# Reading a minibinder against a bacterial 5'-deoxynucleotidase, one substitution at a time

Target, a 5'-deoxynucleotidase from a candidate bacterial phylum: MKKILDFLIEVGKLKGRERRGWLIHNIPEKETTASHSFRLALLVWLLAKKKGELNIEKVLKMALIHDICEVYTWDETPYDPLIPRDVKKRDEIEKVLDKWPTFSMEDKKRKGKKKFAREYKSLQKLLAILPKESQREFQMLWLEFEQGKSKEGRFVRQADKMESYLQGMEYWKKYGKIRYKLWARWAKEIFDDSVFIEFLREVDERFQNRRTQKKKRPVKPLSSKSVRKA
Binder, the 81-residue starting minibinder: MKSPKEVAEEVAMIVLGGDLVSGALLVVMAMGKFSDDEQKDFLKQLKKELKKMKEEADSEESEMAVEDMEYLVEVVEDEMN

In silico complex, binder last:
């Protein structure tokens, strides 16, 4: 019981961990890691149930723990070292974002490996509080999510991006346009599971029609590329 | 099922292919199944594979694989302590 309590106290820090991906959009009320993980868990529960043929307990556990390493590290973007700390410099942020596809594939691989090593080290530090048998369960779930090759891993990775997309649309509605076209382009390339493609259409209809087409309800088809990506 | 030597060789092949995450997954699965004696042998075999990889490294890709294997050896050492 003592080890479980110690772990839960430490994980409770996620309630105050702001998700850094929103910094480049100048959002005053930033989502936390804990609030993201809560809604992600609900999203995977409902959509996995609708999809069928997934281990619901596994996707729920995976969603809850996928970002727990953020107790000791923050979710960084490749642009974090390039972004000015002064948010008044929005033109510079936009220049960095416009250059997003300019990183070489080799640079992206090396940065991704360094990020993985940092996050896994932080995960090990956090999990060391738990008994070893419990540590392995968390490690395996986290690694399956990071690997993204199993049906559950692929599903939760897409769900993670969908939760972020929904949050971005909510911020766009509340604070105005930030980078809507960039988000829409990434969504077309990320989602290839029919349940997420269907859900994406519903999100787009809800937020686009309310802001741009008051009495019309056009449904924009998603690109076929989004259907094939895991 | 598979011996510590066989698993260490498989980890090395995966890492040389550039897939650190899959290598880490295999390491964690193996450590969960191996006895204490098998874990010691596994670490020994991983270090042997790392040494061979260092001696044969001749490209940026193979040097990155060496770094990845060094990291996985640390993972095993940390778990055994």
């Amino acid at each position: 019981m003592k080890k479980i309590l110690d772990f839960l106290i430490e994980v409770g820090k996620l309630k105050g961990r702001e998700r850094r991906g929103w910094l480049i959009h100048n959002i005053p009320e930033k989502e936390t890691t804990a609030s993201h993980s809560f809604r992600l868990a609900l999203l995977v529960w409902l959509l996995a149930k609708k999809k069928g043929e997934l281990n619901i307990e596994k996707v729920l556990k995976m969603a809850l723990i996928h970002d727990i390493c953020e107790v000791y590290t923050w979710d960084e973007t490749p642009y974090d070292p390039l972004i000015p700390r002064d948010v008044k410099k929005r033109d510079e942020i936009e220049k960095v974002l416009d250059k997003w596809p300019t990183f070489s594939m080799e640079d992206k691989k090396r940065k991704g490996k360094k990020k993985f090593a940092r996050e896994y080290k932080s995960l090990q530090k956090l999990l060391a509080i738990l008994p070893k048998e419990s540590q392995r369960e968390f490690q395996m779930l986290w690694l399956e999510f990071e690997q993204g090759k199993s049906k559950e891993g692929r599903f939760v990775r897409q769900a993670d991006k969908m939760e972020s997309y929904l949050q971005g649309m909510e911020y766009w509605k509340k604070y105005g346009k930030i980078r809507y076209k960039l988000w829409a382009r990434w969504a077309k390339e990320i989602f290839d599971d029919s349940v997420f493609i269907e859900f994406l259409r519903e999100v787009d209809e809800r937020f686009q029609n309310r802001r741009t087409q008051k009495k019309k309800r056009p449904v924009k088809p998603l690109s076929s590329k989004s259907v094939r990506k895991a | 099922m598979k011996s510590p030597k066989e698993v260490a060789e498989e980890v090395a092949m995966i890492v040389l292919g550039g897939d650190l995450v899959s290598g880490a997954l295999l390491v964690v699965m193996a450590m969960g199944k191996f006895s204490d004696d098998e874990q010691k042998d596994f670490l020994k075999q991983l270090k042997k594979e790392l040494k061979k990889m260092k001696e044969e490294a001749d490209s940026e890709e193979s040097e990155m694989a060496v770094e990845d294997m060094e990291y996985l050896v640390e993972v095993v050492e940390d778990e055994m302590n």

5'-Deoxynucleotidases remove the phosphate from deoxynucleoside monophosphates. The site considered here lies mostly on target helices and mixes three kinds of surface. Phe116, Ala117, Tyr120, Met140 and Leu143 offer greasy or aromatic contact. Lys109, Arg110, Lys113, Lys121, Lys132, Arg136 and Lys149 bring positive charge, and Glu106, Glu144 and Glu146 bring negative charge. Gln124, Gln139 and Gln147 add polar groups.

The structures and the binding changes below are all computed by a model; none has been measured. Each variant is compared with the parent sequence, meaning the best design so far, and replaces it only if predicted to bind better.

1. Is the predicted binding of the binder to the target lower or higher after E60I/E74D? Prediction: Lower. Both residues sit on the binder's helix 4. E60I swaps an acid for a greasy side chain, while E74D keeps the charge on a shorter one. The model settles on no reliable placement before or after, so contacts cannot explain the result. Losing a negative charge facing a lysine-rich target may hurt, but the two substitutions are not separated. The parent sequence stays.

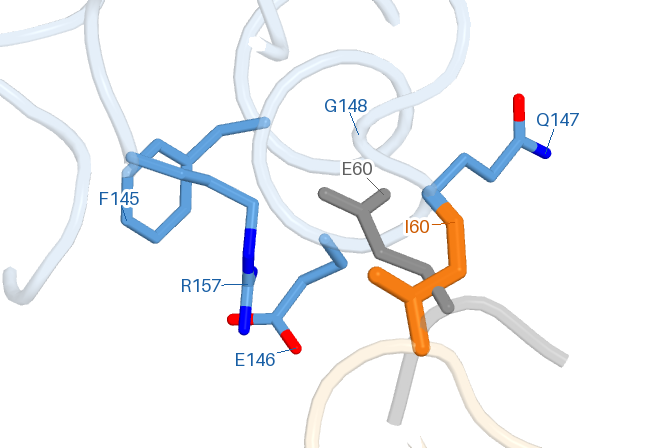
Close-up of E60I, with the old side chain in gray, the new one in orange and target residues Phe145, Glu146, Gln147, Gly148 and Arg157 in blue; the old binder is laid onto the new pose. Throughout, dashed lines are the polar contacts of just the one model drawn; the text goes by what most predictions agree on, which may be fewer bonds.

2. I'm planning to introduce D68E, also on helix 4. What happens to predicted binding? Prediction: Binding decreases. The charge is unchanged and the side chain is slightly longer. With no dependable pose for either version, the contacts offer no reason. The parent sequence is kept.

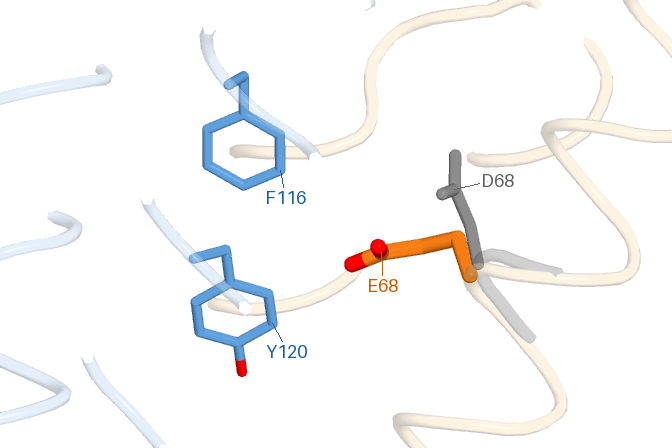
Close-up of D68E near target residues Phe116 and Tyr120, with the old binder laid onto the new pose.

3. Can you please tell me, is the Y71Q variant predicted to be better than, worse than, or the same as the parent sequence? Prediction: Worse. This helix 4 substitution trades an aromatic ring for a flexible polar amide. The placement is still unresolved, so the loss of aromatic surface is only a possible reason. Tyr71 remains.

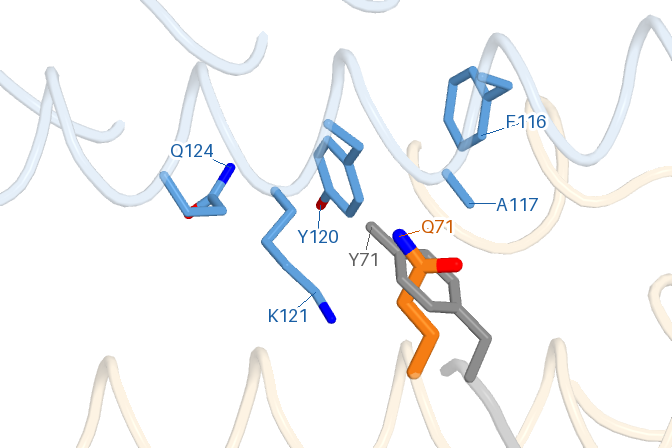
Close-up of Y71Q near target residues Phe116, Ala117, Tyr120, Lys121 and Gln124.

4. My supervisor asked me to check this: is the L25K version, changed on helix 2, predicted to be a better binder than the parent sequence? Prediction: Yes, by a large margin. The model now gives a confident placement. The binder's Lys25 lies against the target's Met140, Leu143 and Glu144 and hydrogen-bonds to Gln147. Leu25 had no reliable pose to compare. A positive, polar-tipped side chain plausibly suits a spot beside an acid and an amide. L25K is carried forward.

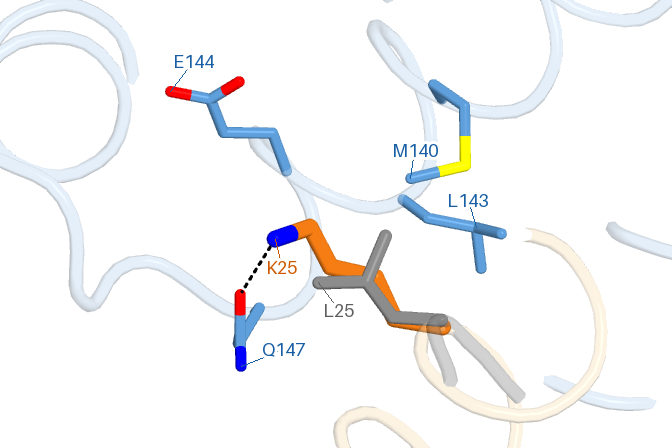
Close-up of L25K near target residues Met140, Leu143, Glu144 and Gln147.

5. Is the predicted binding lower or higher after Y71F? Prediction: Higher. Tyr71 rests against the target's Ala117; Phe71 keeps that contact and adds Tyr120 and Lys121. Elsewhere, the backbone of the binder's Gly18 gains a hydrogen bond to Lys113, and Val28 reaches Tyr120. Dropping the hydroxyl probably suits this largely greasy pocket better. Y71F joins the parent sequence.

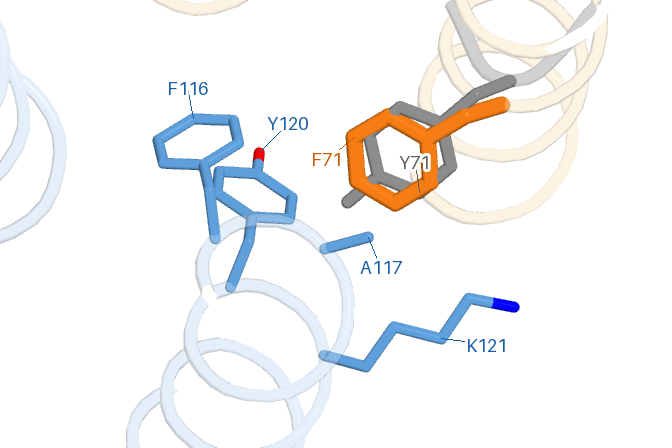
Close-up of Y71F near target residues Phe116, Ala117, Tyr120 and Lys121.

6. I'm planning to introduce D68E again, now that the parent has a confident pose. What happens to predicted binding? Prediction: Binding decreases. Asp68 touches the target's Lys113 and forms a salt bridge with it. Glu68 keeps the touch but loses the bridge. Met64 gains contact with Lys113 and the backbone of Val75 gains a hydrogen bond to Gln124, while Leu20 lets go of Lys113. The shorter acid seems to fit this lysine better. Asp68 stays.

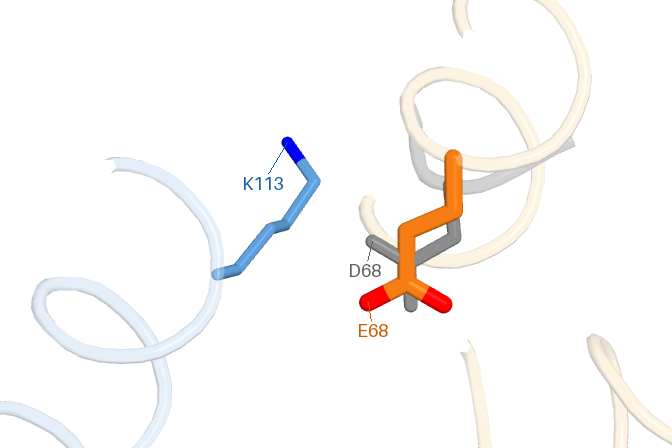
Close-up of D68E near target residue Lys113.

7. Can you please tell me, is the E74K/V75A variant, changed at two helix 4 neighbors, predicted to be better, worse, or the same? Prediction: Worse. Glu74 has a salt bridge with the target's Lys121, and Lys74 makes no lasting contact. Val75 sits against Tyr120, whereas Ala75 only grazes Tyr120 and Gln124. Met64 gains Lys113, but Leu20 and the Gly18 backbone lose it. Placing lysine near lysine is a likely problem, though the pair cannot be untangled. Neither substitution is kept.

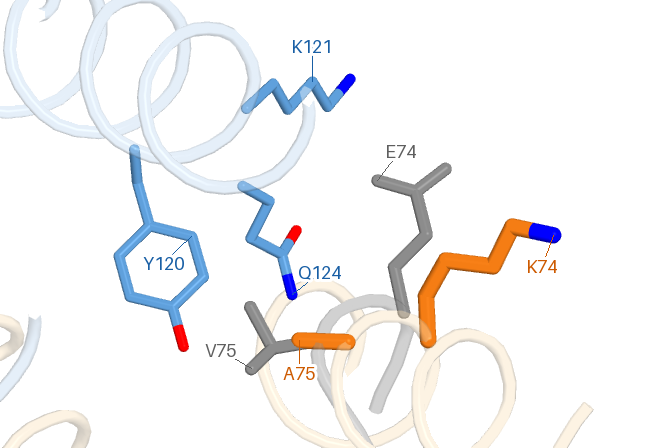
Close-up of E74K and V75A near target residues Tyr120, Lys121 and Gln124.

8. My supervisor asked me to check this: is the A12L/E79N version predicted to be a better binder than the parent sequence? Prediction: Yes, it's the better binder. Position 12, on helix 1, has no lasting target contact either way. At position 79, on helix 4, Glu has a salt bridge with the target's Arg136 and a backbone hydrogen bond to Lys132. Asn79 instead hydrogen-bonds to Tyr120 and Gln139, with its backbone bonding to Arg136. Asp78 gains Gln124, and the backbones of Asp78 and Met80 both bond to Lys132; Gly18 and Val28 lose their bonds to Lys113 and contact with Tyr120. Asparagine's amide may suit these polar partners, but the two substitutions were never separated. Both are carried forward.

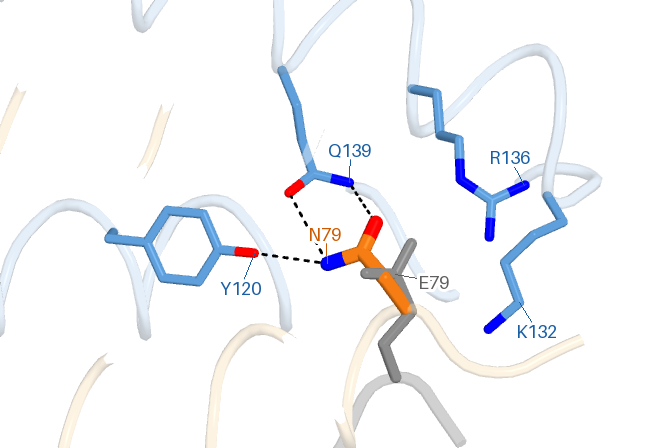
Close-up of E79N near target residues Tyr120, Lys132, Arg136 and Gln139.

9. Is the predicted binding lower or higher after F71A, on helix 4? Prediction: Much lower. Phe71 lies against the target's Phe116, Ala117, Tyr120 and Lys121, and Ala71 holds none of them. Asn79 also loses its hydrogen bond to Gln139. The small methyl group probably leaves the aromatic pocket unfilled. Phe71 stays.

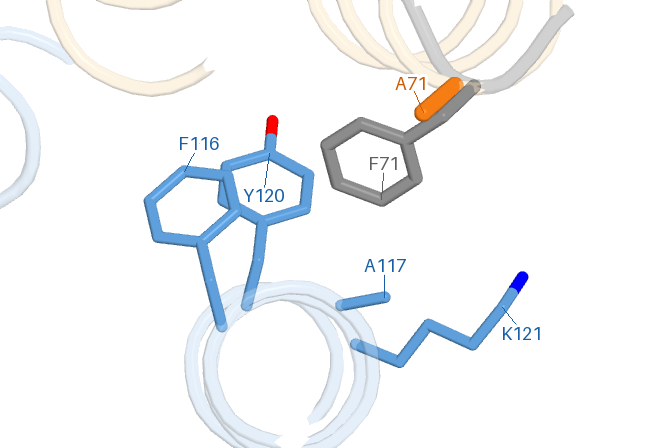
Close-up of F71A near target residues Phe116, Ala117, Tyr120 and Lys121.

10. I'm planning to introduce S3G, in a loop near the binder's start. What happens to predicted binding? Prediction: Binding stays about put. Neither Ser3 nor Gly3 makes a lasting contact with the target, which fits the flat result. The parent sequence is unchanged.

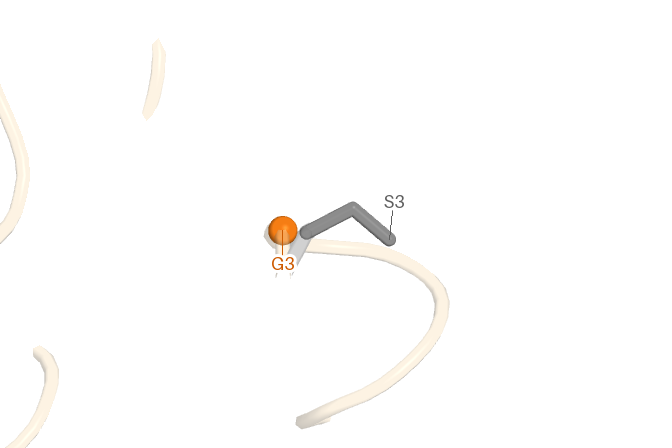
Close-up of S3G, with no target residue close enough to be drawn.

11. Can you please tell me, is the M29H variant, on helix 2, predicted to be better, worse, or the same? Prediction: About the same. Met29 and His29 both rest against the target's Met140. That shared contact may be why the swap is tolerated. With no gain predicted, Met29 is retained.

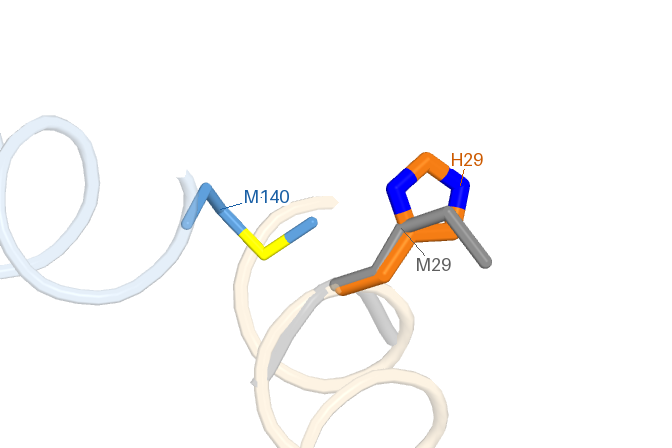
Close-up of M29H near target residue Met140.

12. My supervisor asked me to check this: is the V21N version, on helix 2, predicted to be a better binder than the parent sequence? Prediction: No, it's a much poorer one. Val21 touches the target's Phe116, Glu146 and Gln147; Asn21 keeps Phe116 and Gln147 but not Glu146. Nearby, Leu20 loses Lys113, Ser22 loses its hydrogen bond to Lys149, and Lys25 loses Glu144. A polar amide is probably a poor match for Phe116. Val21 stays.

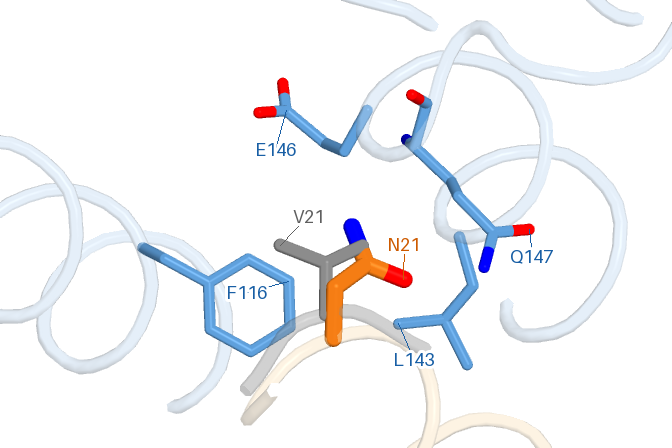
Close-up of V21N near target residues Phe116, Leu143, Glu146 and Gln147.

13. Is the predicted binding lower or higher after D19R/A24P? Prediction: Much lower. Asp19, in a loop, has a salt bridge with the target's Lys149; Arg19 touches Ala230 instead. On helix 2, Ala24 meets Phe116, and Pro24 meets Phe116 and Leu143. Val28 gains Arg136, but Ser22 loses Lys149, Lys25 loses Glu144 and Asp68 loses its packing against Lys113. Reversing the charge beside Lys149 is a plausible cause, but proline, which often disturbs helices, cannot be ruled out. Neither is kept.

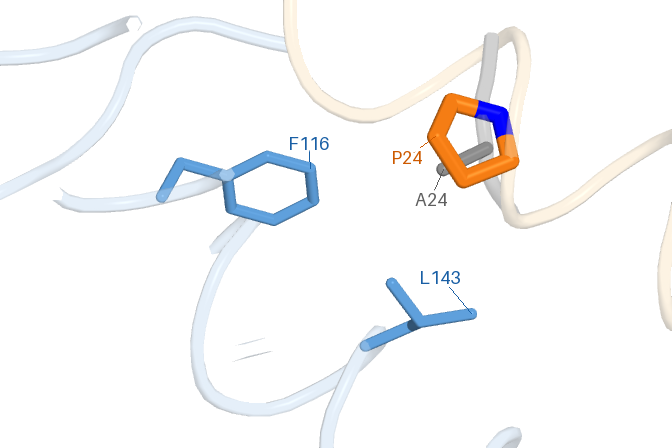
Close-up of A24P near target residues Phe116 and Leu143.

14. I'm planning to introduce S22E, on helix 2. What happens to predicted binding? Prediction: Binding decreases. Ser22 hydrogen-bonds to the target's Gln147 and Lys149, and Glu22 keeps only Gln147. Lys25 also loses contact with Glu144. An acid might be expected to attract Lys149, yet no such contact appears; perhaps the bulkier side chain fits less well. Ser22 stays.

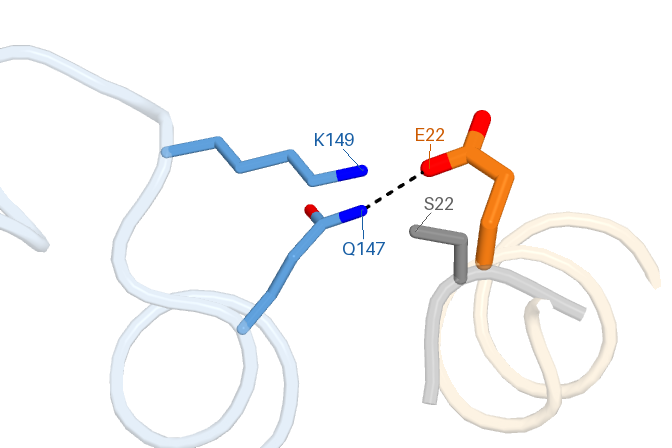
Close-up of S22E near target residues Gln147 and Lys149.

15. Can you please tell me, is the N79H variant, on helix 4, predicted to be better, worse, or the same? Prediction: Worse. Asn79 loses its hydrogen bonds to the target's Tyr120 and Gln139 and its backbone bond to Arg136, while His79 merely brushes Lys132. Asp78 lets go of Gln124, and the backbones of Asp78 and Met80 lose Lys132; Val28 gains Tyr120. The bulkier ring seems unable to replace the amide's polar contacts. Asn79 stays.

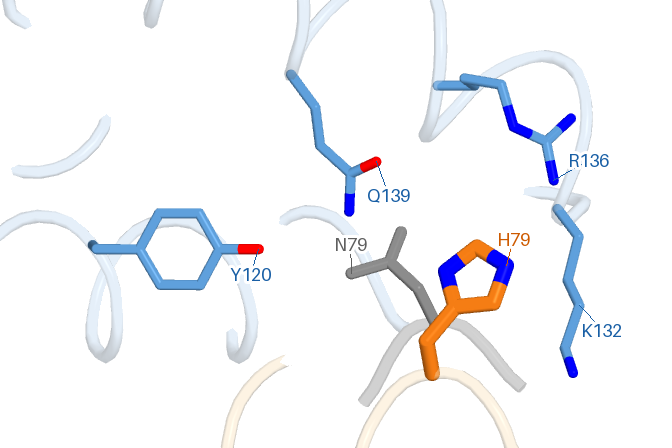
Close-up of N79H near target residues Tyr120, Lys132, Arg136 and Gln139.

16. My supervisor asked me to check this: is the E74Y version, on helix 4, predicted to be a better binder than the parent sequence? Prediction: No, they're about on par. Glu74's salt bridge with the target's Lys121 gives way to contact between Tyr74 and both Tyr120 and Lys121. Asp78 gains a hydrogen bond to Gln124, and Glu60 no longer sits near the like-charged Glu106. Aromatic contact may make up for the lost charge pair. Glu74 is retained.

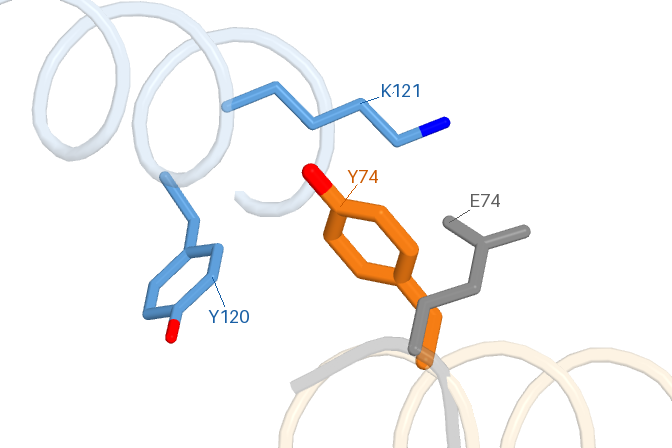
Close-up of E74Y near target residues Tyr120 and Lys121.

17. Is the predicted binding lower or higher after L20M/V28K, both on helix 2? Prediction: Much lower. Leu20 rests against the target's Lys113 and Phe116, and Val28 against Gln139, Met140 and Leu143. The variant has no reliable placement, so its new contacts are unknown. A charged lysine beside Met140 and Leu143 is the likelier fault, but the pair was not split. The parent sequence stays.

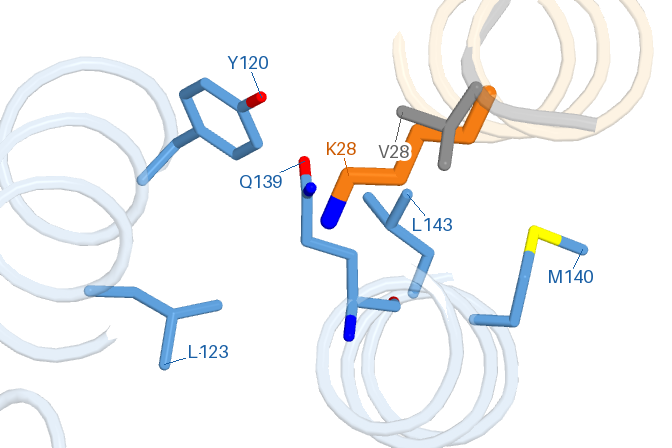
Close-up of V28K near target residues Tyr120, Leu123, Gln139, Met140 and Leu143, with the variant laid onto the earlier design's pose.

18. I'm planning to introduce M31E, on helix 2. What happens to predicted binding? Prediction: Binding decreases. Met31 only grazes the target's Arg136, while residue 31's backbone hydrogen-bonds to it in the variant. Asn79 gains a bond to Gln124, but Lys25 loses Glu144, Phe71 loses Phe116 and Asp78 loses its packing against Gln124. The new acid forms no salt bridge with Arg136, and the losses elsewhere may outweigh the gain. Met31 stays.

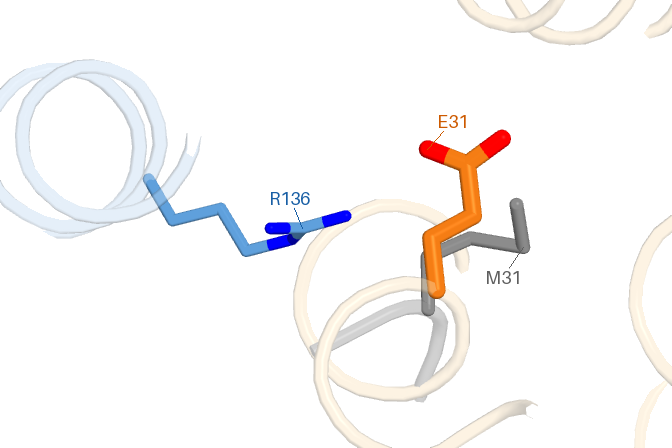
Close-up of M31E near target residue Arg136.

The best design overall is therefore the parent sequence carrying A12L, L25K, Y71F and E79N, predicted to bind far better than the starting minibinder.

Final binder sequence: MKSPKEVAEEVLMIVLGGDLVSGAKLVVMAMGKFSDDEQKDFLKQLKKELKKMKEEADSEESEMAVEDMEFLVEVVEDNMN

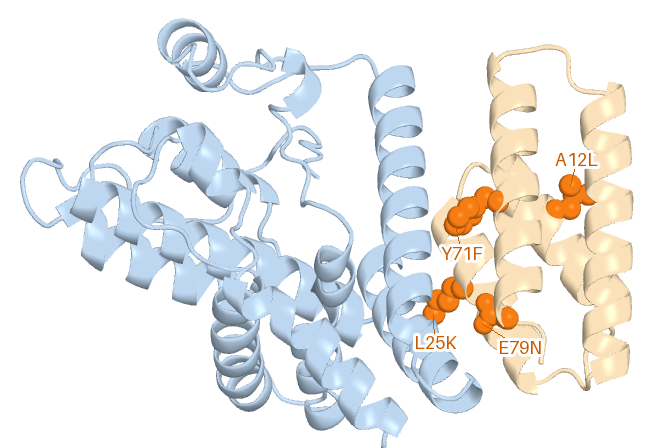
The whole final complex, with the target in pale blue, the binder in pale orange and the side chains that differ from the start as orange spheres.

What does this target want from a binder? The predictions favor two helices working together. On helix 2, they favor greasy side chains at 20, 21 and 28, facing Phe116, Met140 and Leu143. Polar Asn at 21 is predicted to be costly; the evidence at 20 and 28 comes from a joint change. Lysine suits 25, beside Glu144 and Gln147, and small, polar serine suits 22.

On helix 4, position 71 wants an aromatic ring, with phenylalanine predicted to beat tyrosine, and glutamine or alanine best avoided. Aspartate at 68 outdoes glutamate opposite Lys113. Asparagine at 79 is favored over histidine, though its advantage over glutamate was seen only alongside A12L. Position 74 accepts glutamate or tyrosine; lysine there looks unwise near Lys121, though it was tried only with V75A. An acid at 19, facing Lys149, also looks sensible, with similar doubt.

Positions 3 and 29 appear tolerant of the swaps tried. At 31, glutamate is best avoided, even with an arginine nearby: opposite charges help only where the modelled fit lets them meet.